Scientist: The target is a clan AA aspartic protease from Thermoprotei.

Its sequence is: MVGRVYIPIECTRFVESFSGKVPALRVKFYNFLGEELGPLDIPIDTGFSGSIMVETEEYDFFRVGELPRELWRTYRTLTGPLPMRTARAILEVGGKKLEVFVESPYYGGGKRLVGREVLSQLVLVLDSINYETCIAETGEK

The starting minibinder is: DEDAEARFLALLEELFRASSEEAMRAVADRLVEEFGPDAERVVETPEGIRVGVRVRADDDGYIEFLVAIRLPDGRVENIAGRIRR

Folding the sequences together gives this model.
């Protein structure tokens, strides 16, 4: 009888957040002009439906890839619509390069988050005993 | 390659000189024709100018384009648009 196994290929320690240590991914970014930022350890947030949110100051690095305003995303929140500045970039995570849309709230207040558009492309193992997030491959025993 | 890079840079110069939406559309159409409906390039000139361009023809009959230039002194210029074909 075989079962699915998860084989870690890259692990990143949890980072400190307002609620304690949280899972994070180590990533690099390449802006539209191919300039590199990172590595950065960015918290995972399964409640964020986009790809990447960054702090307001960090967004300046990505402005070279800023999309036309009509393509900027707006999220619905309890306090109303939250318009986001949006820029096209490349994310490198776990040896993969992914097209991402880096976002920051138009009115400020951004923070570092990796959202479901990125997370859905990875197999992740959360090892809370050792405070590590691991990118994994699948296999059979 | 070298010839494609030269044509690419010539089209960019034309885009920056464009003074109307019609002129910009004509250049965008040529970019799509030359490099395809989903093309992206980053090049660096001998003078140290770094240029990025992305052109995408979308399903609604528009061309999205994104152009960025970093000058040797670090200044950046960006042109982005969505123009109906």
């Amino acid at each position: 009888m075989v079962g699915r196994v998860y084989i870690p290929i890259e692990c990143t320690r949890f980072v400190e957040s307002f609620s304690g240590k949280v899972p994070a991914l180590r990533v690099k970014f390449y802006n539209f002009l191919g300039e590199e930022l990172g590595p950065l350890d960015i918290p995972i947030d399964t409640g964020f439906s986009g790809s990447i949110m960054v702090e307001t100051e960090e967004y300046d690095f990505f402005r070279v890839g800023e999309l036309p305003r009509e393509l900027w995303r707006t999220y619905r929140t309890l306090t109303g619509p939250l318009p986001m500045r949006t820029a096209r970039a490349i994310l490198e995570v776990g040896g993969k390069k992914l097209e991402v849309f880096v976002e920051s709230p138009y009115y400020g207040g951004g923070k570092r988050l990796v959202g479901r558009e990125v997370l859905s492309q990875l197999v992740l193992v959360l090892d809370s005993i050792n405070y590590e997030t691991c990118i994994a491959e699948t296999g059979e025993k | 390659d070298e010839d494609a890079e030269a044509r690419f840079l010539a089209l960019l110069e034309e885009l920056f000189r464009a003074s109307s939406e019609e002129a910009m559309r004509a250049v965008a159409d040529r970019l799509v024709e030359e490099f395809g409906p989903d093309a992206e390039r980053v090049v660096e000139t001998p003078e140290g100018i770094r240029v990025g361009v992305r052109v995408r023809a979308d399903d609604d009959g528009y061309i999205e384009f994104l152009v960025a230039i970093r000058l040797p002194d670090g200044r950046v210029e960006n042109i982005a648009g969505r123009i109906r074909r």

Colleague: All structures here, and the effect of every replacement, come from computational predictions rather than measurements.

Scientist: The first round is Arg70Thr. The binder's Arg70, on strand 3, forms a salt bridge with the target's Glu35. What happens?

Colleague: The modelled interface deteriorates, so the starting design remains the current lead. The variant cannot be placed reliably on the target. Threonine is short and neutral, so the loss of the charge pair is a likely cause.

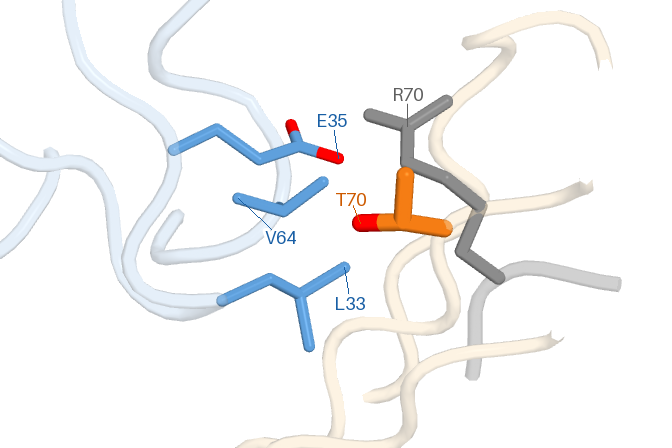
Arg70Thr overlaid on the current lead's pose, with the old side chain in gray, the new one in orange, and target Leu33, Glu35 and Val64 in blue. In every panel, a dashed line is a polar contact in that particular model; the text follows the consensus of the predictions, so the two can differ.

Scientist: What about Arg70Leu, which puts a hydrophobic side chain in place of that same partner of target Glu35?

Colleague: It is predicted to destabilize the complex, and the binding arrangement becomes uncertain. Leucine can mimic the hydrocarbon stem of arginine, but the charged tip is probably what this site needs.

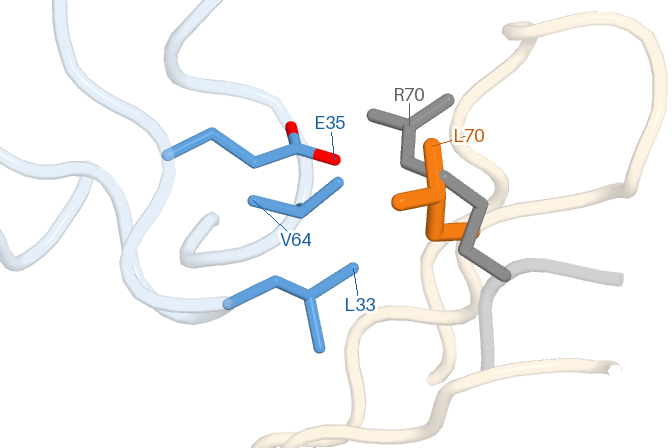
Arg70Leu overlaid on the current lead's pose, with target Leu33, Glu35 and Val64.

Scientist: On the binder's strand 2, Gly52 only grazes target Phe32 and Leu33. How does Gly52Pro fare?

Colleague: That replacement is predicted to be damaging. No dependable arrangement emerges, so contacts cannot explain it. Proline lacks a backbone amide hydrogen and restricts backbone geometry, which may disturb the strand facing the target.

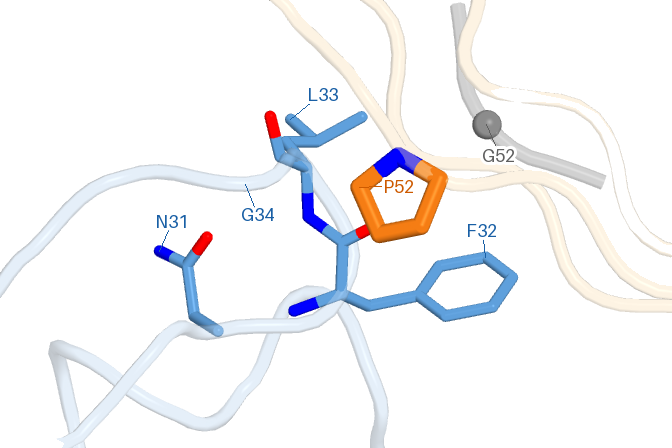
Gly52Pro overlaid on the current lead's pose, with target Asn31, Phe32, Leu33 and Gly34.

Scientist: Arg54, on the same strand, rests against target Phe32 and Arg88. It shares Arg88's positive charge and forms a salt bridge with target Glu99. What does Arg54Ala do?

Colleague: It is predicted to be tolerated, with no clear gain, so it is not kept. Alanine still touches Phe32 but gives up the other interactions. Elsewhere, binder Leu66 meets Arg88, binder Glu40 lies near the similarly charged Glu99, and binder Arg50 loses its packing with target Leu33. Relief from the repulsion with Arg88 may offset the losses.

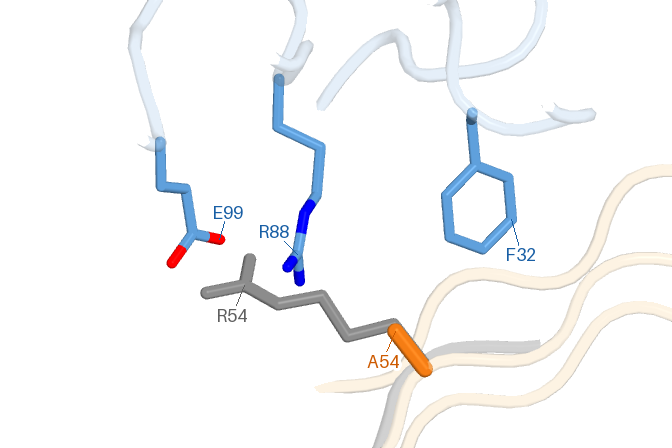
Arg54Ala with target Phe32, Arg88 and Glu99.

Scientist: The binder's Arg50, also on strand 2, lies against target Leu33 and hydrogen-bonds to its backbone. What comes of Arg50Tyr?

Colleague: The modelled interface deteriorates, and the binder's position is too uncertain to assign new contacts. A rigid aromatic ring may be unable to follow the flexible arginine along Leu33 while also reaching the backbone.

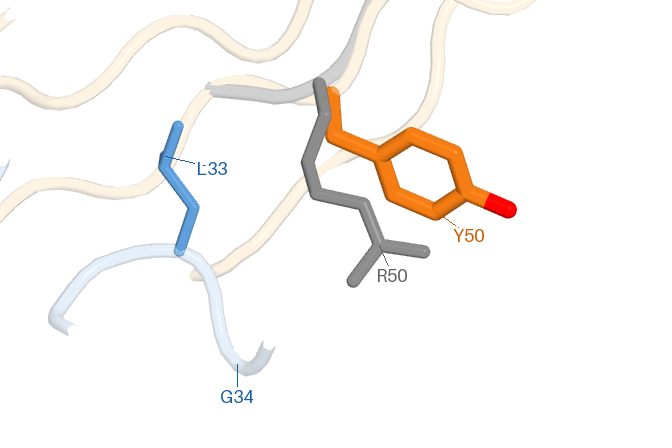
Arg50Tyr overlaid on the current lead's pose, with target Leu33 and Gly34.

Scientist: Leu66, on the binder's strand 3, sits against target Phe32 and Gly65. What is the effect of Leu66Ala?

Colleague: It is predicted to destabilize the complex. The variant has no trustworthy placement, but a lone methyl group would plausibly leave a gap where leucine reaches across to the target.

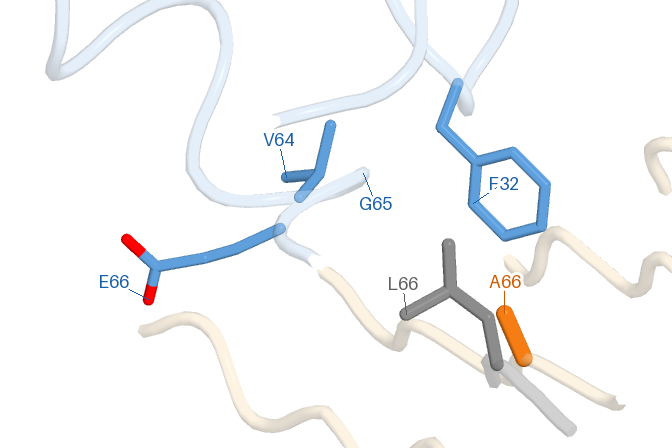
Leu66Ala with target Phe32, Val64, Gly65 and Glu66.

Scientist: This round returns to the binder arginine that pairs with target Glu35. How does Arg70Tyr compare with the current lead?

Colleague: Tyrosine is predicted to be damaging, and the binding geometry is again unresolved. Small polar, aliphatic and aromatic side chains all fall short here, which suggests that the positive charge they all lack is important.

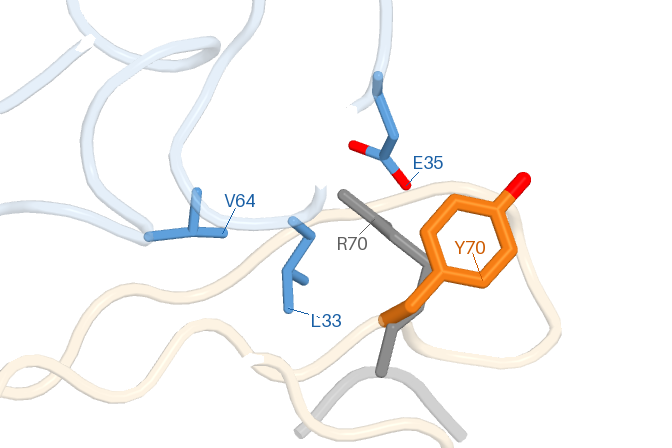
Arg70Tyr overlaid on the current lead's pose, with target Leu33, Glu35 and Val64.

Scientist: On strand 1, the binder's Val42 touches target Leu33. What happens with Val42Phe?

Colleague: The modelled interface is about as good as before, so valine stays. Phenylalanine also touches Leu33, while the salt bridge between binder Arg56 and target Glu99 disappears. There seems to be room for a larger hydrophobic group, but it finds no additional partner.

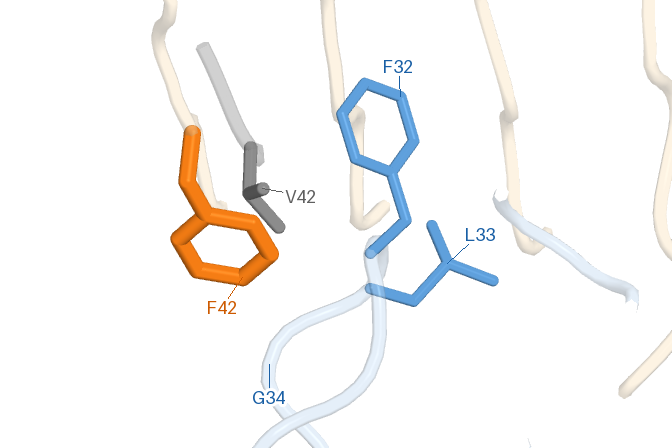
Val42Phe with target Phe32, Leu33 and Gly34.

Scientist: And Arg54Lys? That keeps a positive charge where the binder's arginine meets target Phe32, Arg88 and Glu99.

Colleague: It is predicted to be neutral and is not carried forward. Lysine retains the Phe32 contact and still puts a positive charge near Arg88. Neither it nor binder Arg56 pairs with Glu99 in this variant, which hints that those salt bridges contribute little overall.

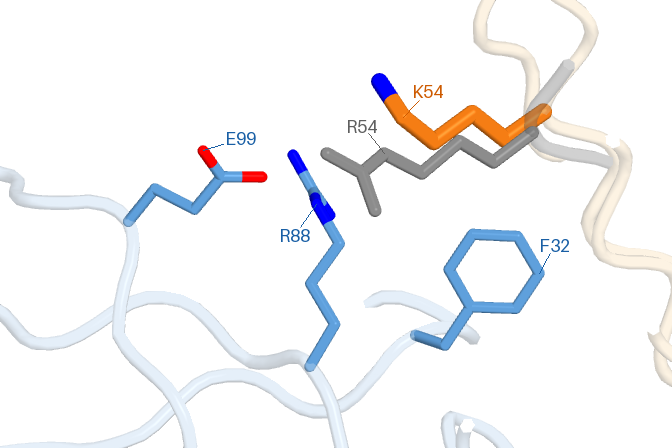
Arg54Lys with target Phe32, Arg88 and Glu99.

Scientist: Asn78, on the binder's strand 4, hydrogen-bonds to the backbone of target Val64. What does Asn78Leu give?

Colleague: The modelled interface deteriorates, leaving no reliable picture of the contacts. Leucine is close to asparagine in size, but its side chain cannot form hydrogen bonds, so it may leave the target's loop backbone without a polar partner.

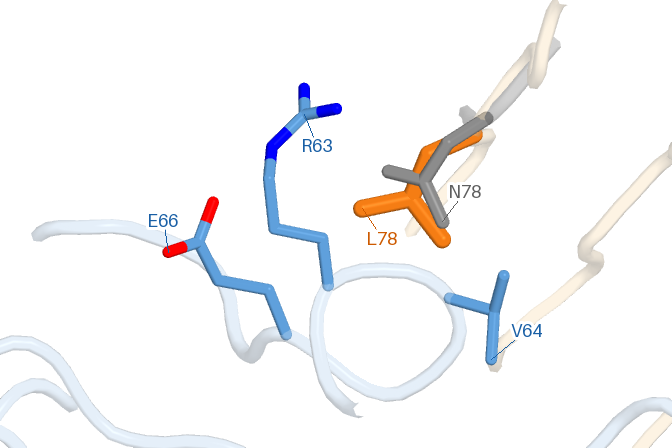
Asn78Leu with target Arg63, Val64 and Glu66.

Scientist: What if Asn78Phe puts a ring in place of the amide that bonds to target Val64?

Colleague: That is predicted to destabilize the complex, and where the binder sits is unclear. With both hydrophobic replacements faring poorly, the simplest inference is that this position depends on its hydrogen bond.

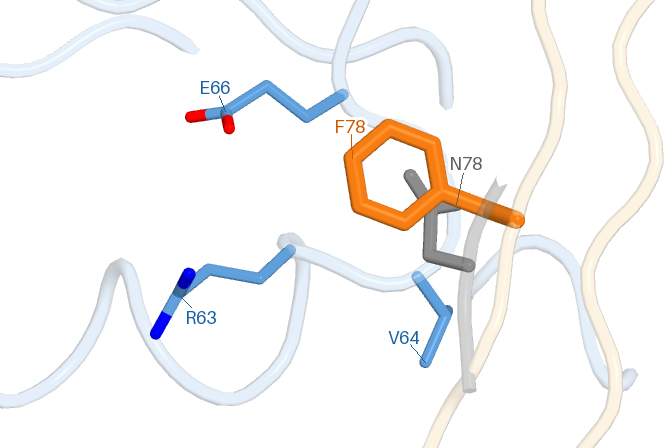
Asn78Phe with target Arg63, Val64 and Glu66.

Scientist: Next is Arg54Phe, at the binder arginine that lies against target Phe32 and Arg88 and pairs with target Glu99. What is the result?

Colleague: The modelled interface improves, and this variant becomes the current lead. Phe54 contacts both Phe32 and Arg88, giving up the salt bridge. Binder Val76 also reaches target Leu33, although two pairs of like charges appear: binder Glu40 near Glu99, and binder Arg56 near Arg88.

An aromatic ring suits both another ring and an arginine side chain. Alanine removes the charge but offers little surface, and lysine keeps the repulsion, so the gain probably comes from combining bulk with neutrality.

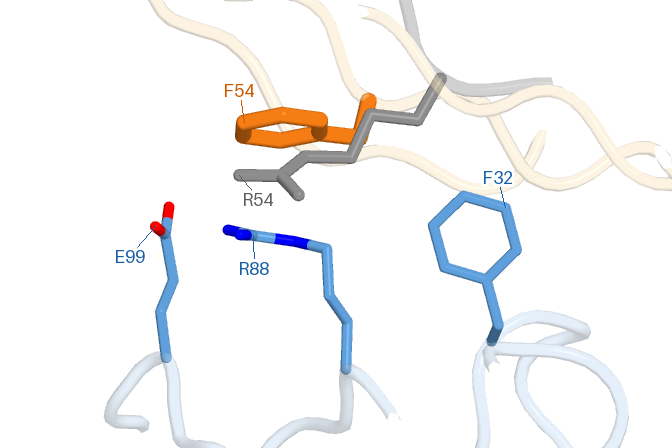
Arg54Phe with target Phe32, Arg88 and Glu99.

Scientist: With Phe54 in place, what does Leu66Gln do at the binder leucine that touches target Phe32 and Gly65?

Colleague: It is predicted to stabilize the complex greatly, so the current lead now carries Arg54Phe and Leu66Gln. Glutamine stays against Phe32 and hydrogen-bonds to the target's Arg88 and to the backbone of its Gly65 and Glu66.

The neighbours adjust as well. Binder Glu64 takes over the salt bridge with Arg88 from binder Glu40, which leaves Phe32 and settles against target Glu99. Binder Asn78 adds a hydrogen bond to the Glu66 backbone, and binder Arg56 is no longer close to Arg88. Glutamine likely fills the space that alanine could not, while satisfying polar groups that leucine could only cover.

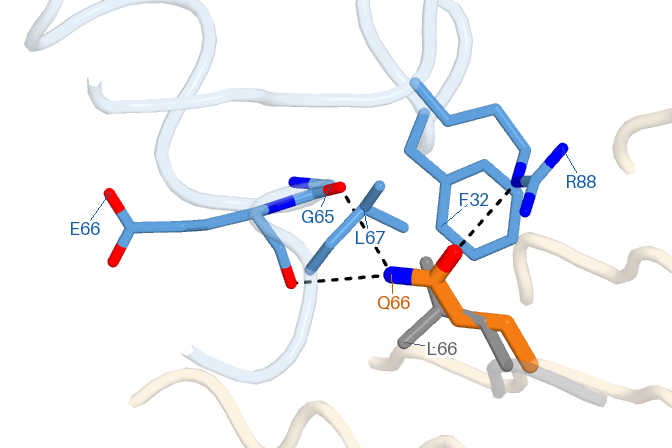
Leu66Gln with target Phe32, Gly65, Glu66, Leu67 and Arg88.

Scientist: The binder's Ile63 is on strand 3 but has no consistent contact with the target. How does Ile63Val turn out?

Colleague: It is predicted to be tolerated without benefit, so isoleucine stays. Valine does not engage the target either, which probably explains why losing one carbon matters so little.

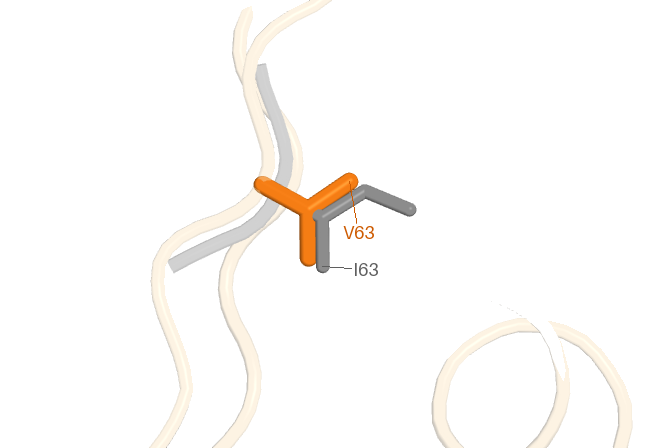
Ile63Val, with no target residue close enough to be drawn.

Scientist: In the current lead, Val76 on strand 4 leans on target Val64. What about Val76Ile?

Colleague: That is predicted to be damaging, and valine is retained. Isoleucine still meets Val64, and binder Gln66 gains packing against target Gly65, so the contacts do not explain the decline. The extra carbon may fit awkwardly, but that is a guess.

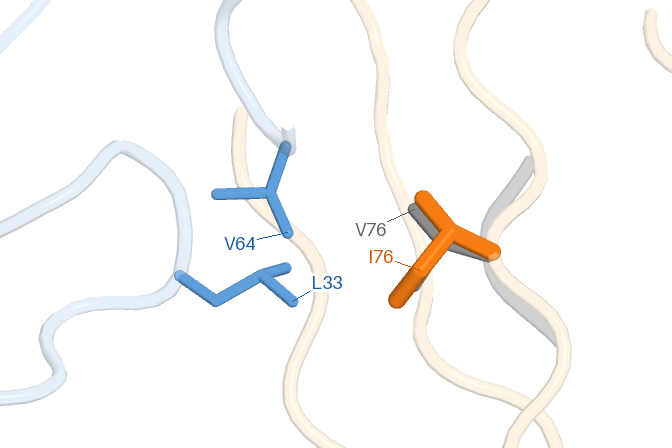
Val76Ile with target Leu33 and Val64.

Scientist: Asp60 lies in a binder loop, with no lasting target contact. Does Asp60Glu make a difference?

Colleague: The modelled interface is essentially unchanged, and the current lead stands. Glutamate keeps the negative charge, and its extra length apparently brings no partner within reach.

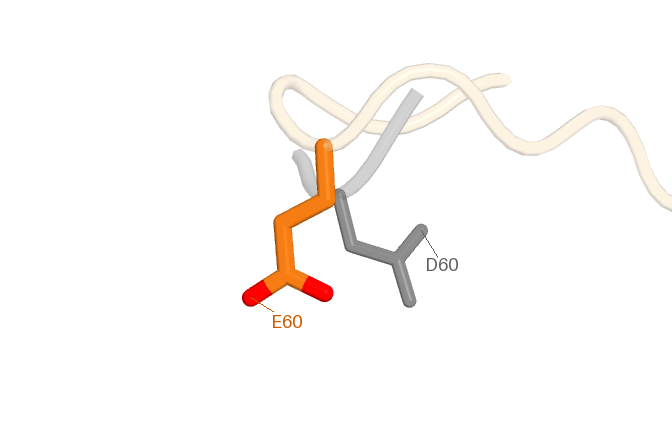
Asp60Glu, with no target residue close enough to be drawn.

Scientist: Ala28, in the binder's helix 2, also lacks a regular partner on the target. What follows from Ala28Val?

Colleague: It is predicted neither to stabilize nor to destabilize the complex, and it is not adopted. Valine makes no persistent contact, presumably because the binder meets the target through its strands.

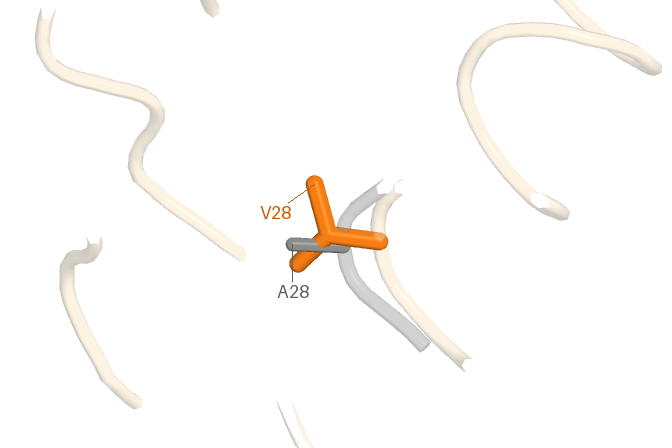
Ala28Val, with no target residue close enough to be drawn.

Scientist: Which design is best overall?

Colleague: The one carrying Arg54Phe and Leu66Gln. Its interface is modelled with confidence and is predicted to be far better than that of the starting design.

Its sequence is: DEDAEARFLALLEELFRASSEEAMRAVADRLVEEFGPDAERVVETPEGIRVGVFVRADDDGYIEFQVAIRLPDGRVENIAGRIRR

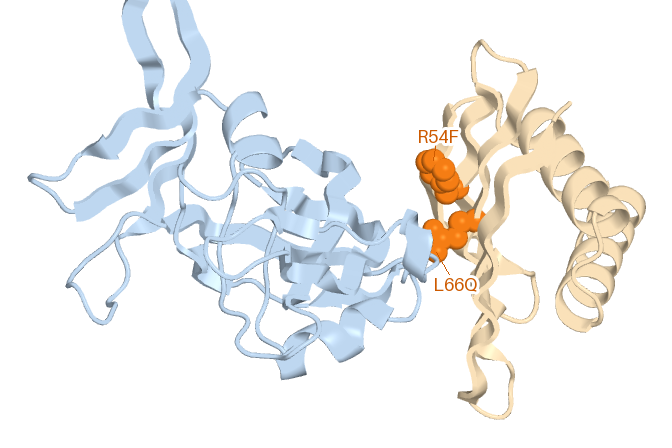
The whole final complex, with the target in pale blue, the binder in pale orange, and the Arg54Phe and Leu66Gln side chains as orange spheres.

Scientist: So what does this target want from a binder?

Colleague: The predictions favor a sheet that covers the target's hydrophobic Phe32 and Leu33 while offering hydrogen bonds to its loop backbone from Val64 to Glu66. At binder position 54 they favor a neutral aromatic ring against target Phe32 and Arg88. At position 66 they favor glutamine, which both packs and hydrogen-bonds, although its benefit is seen only with Phe54 already present.

Around these, they favor keeping the binder's Asn78 for the backbone of target Val64 and Glu66, its Arg70 for target Glu35, and its compact Val76 against target Val64. The same goes for binder Arg50, which bonds to the backbone of target Gly34 in the final model. Binder position 42 accepts valine or phenylalanine beside Leu33. The binder's Glu64, Ala68 and Ala80 meet target Arg88, Phe32 and Pro68 respectively, but no round tests them.

The predictions argue against an uncharged residue at binder position 70, a hydrophobic one at 78, tyrosine at 50, proline at 52, alanine at 66 and isoleucine at 76. Conservative replacements away from the interface are expected to change little.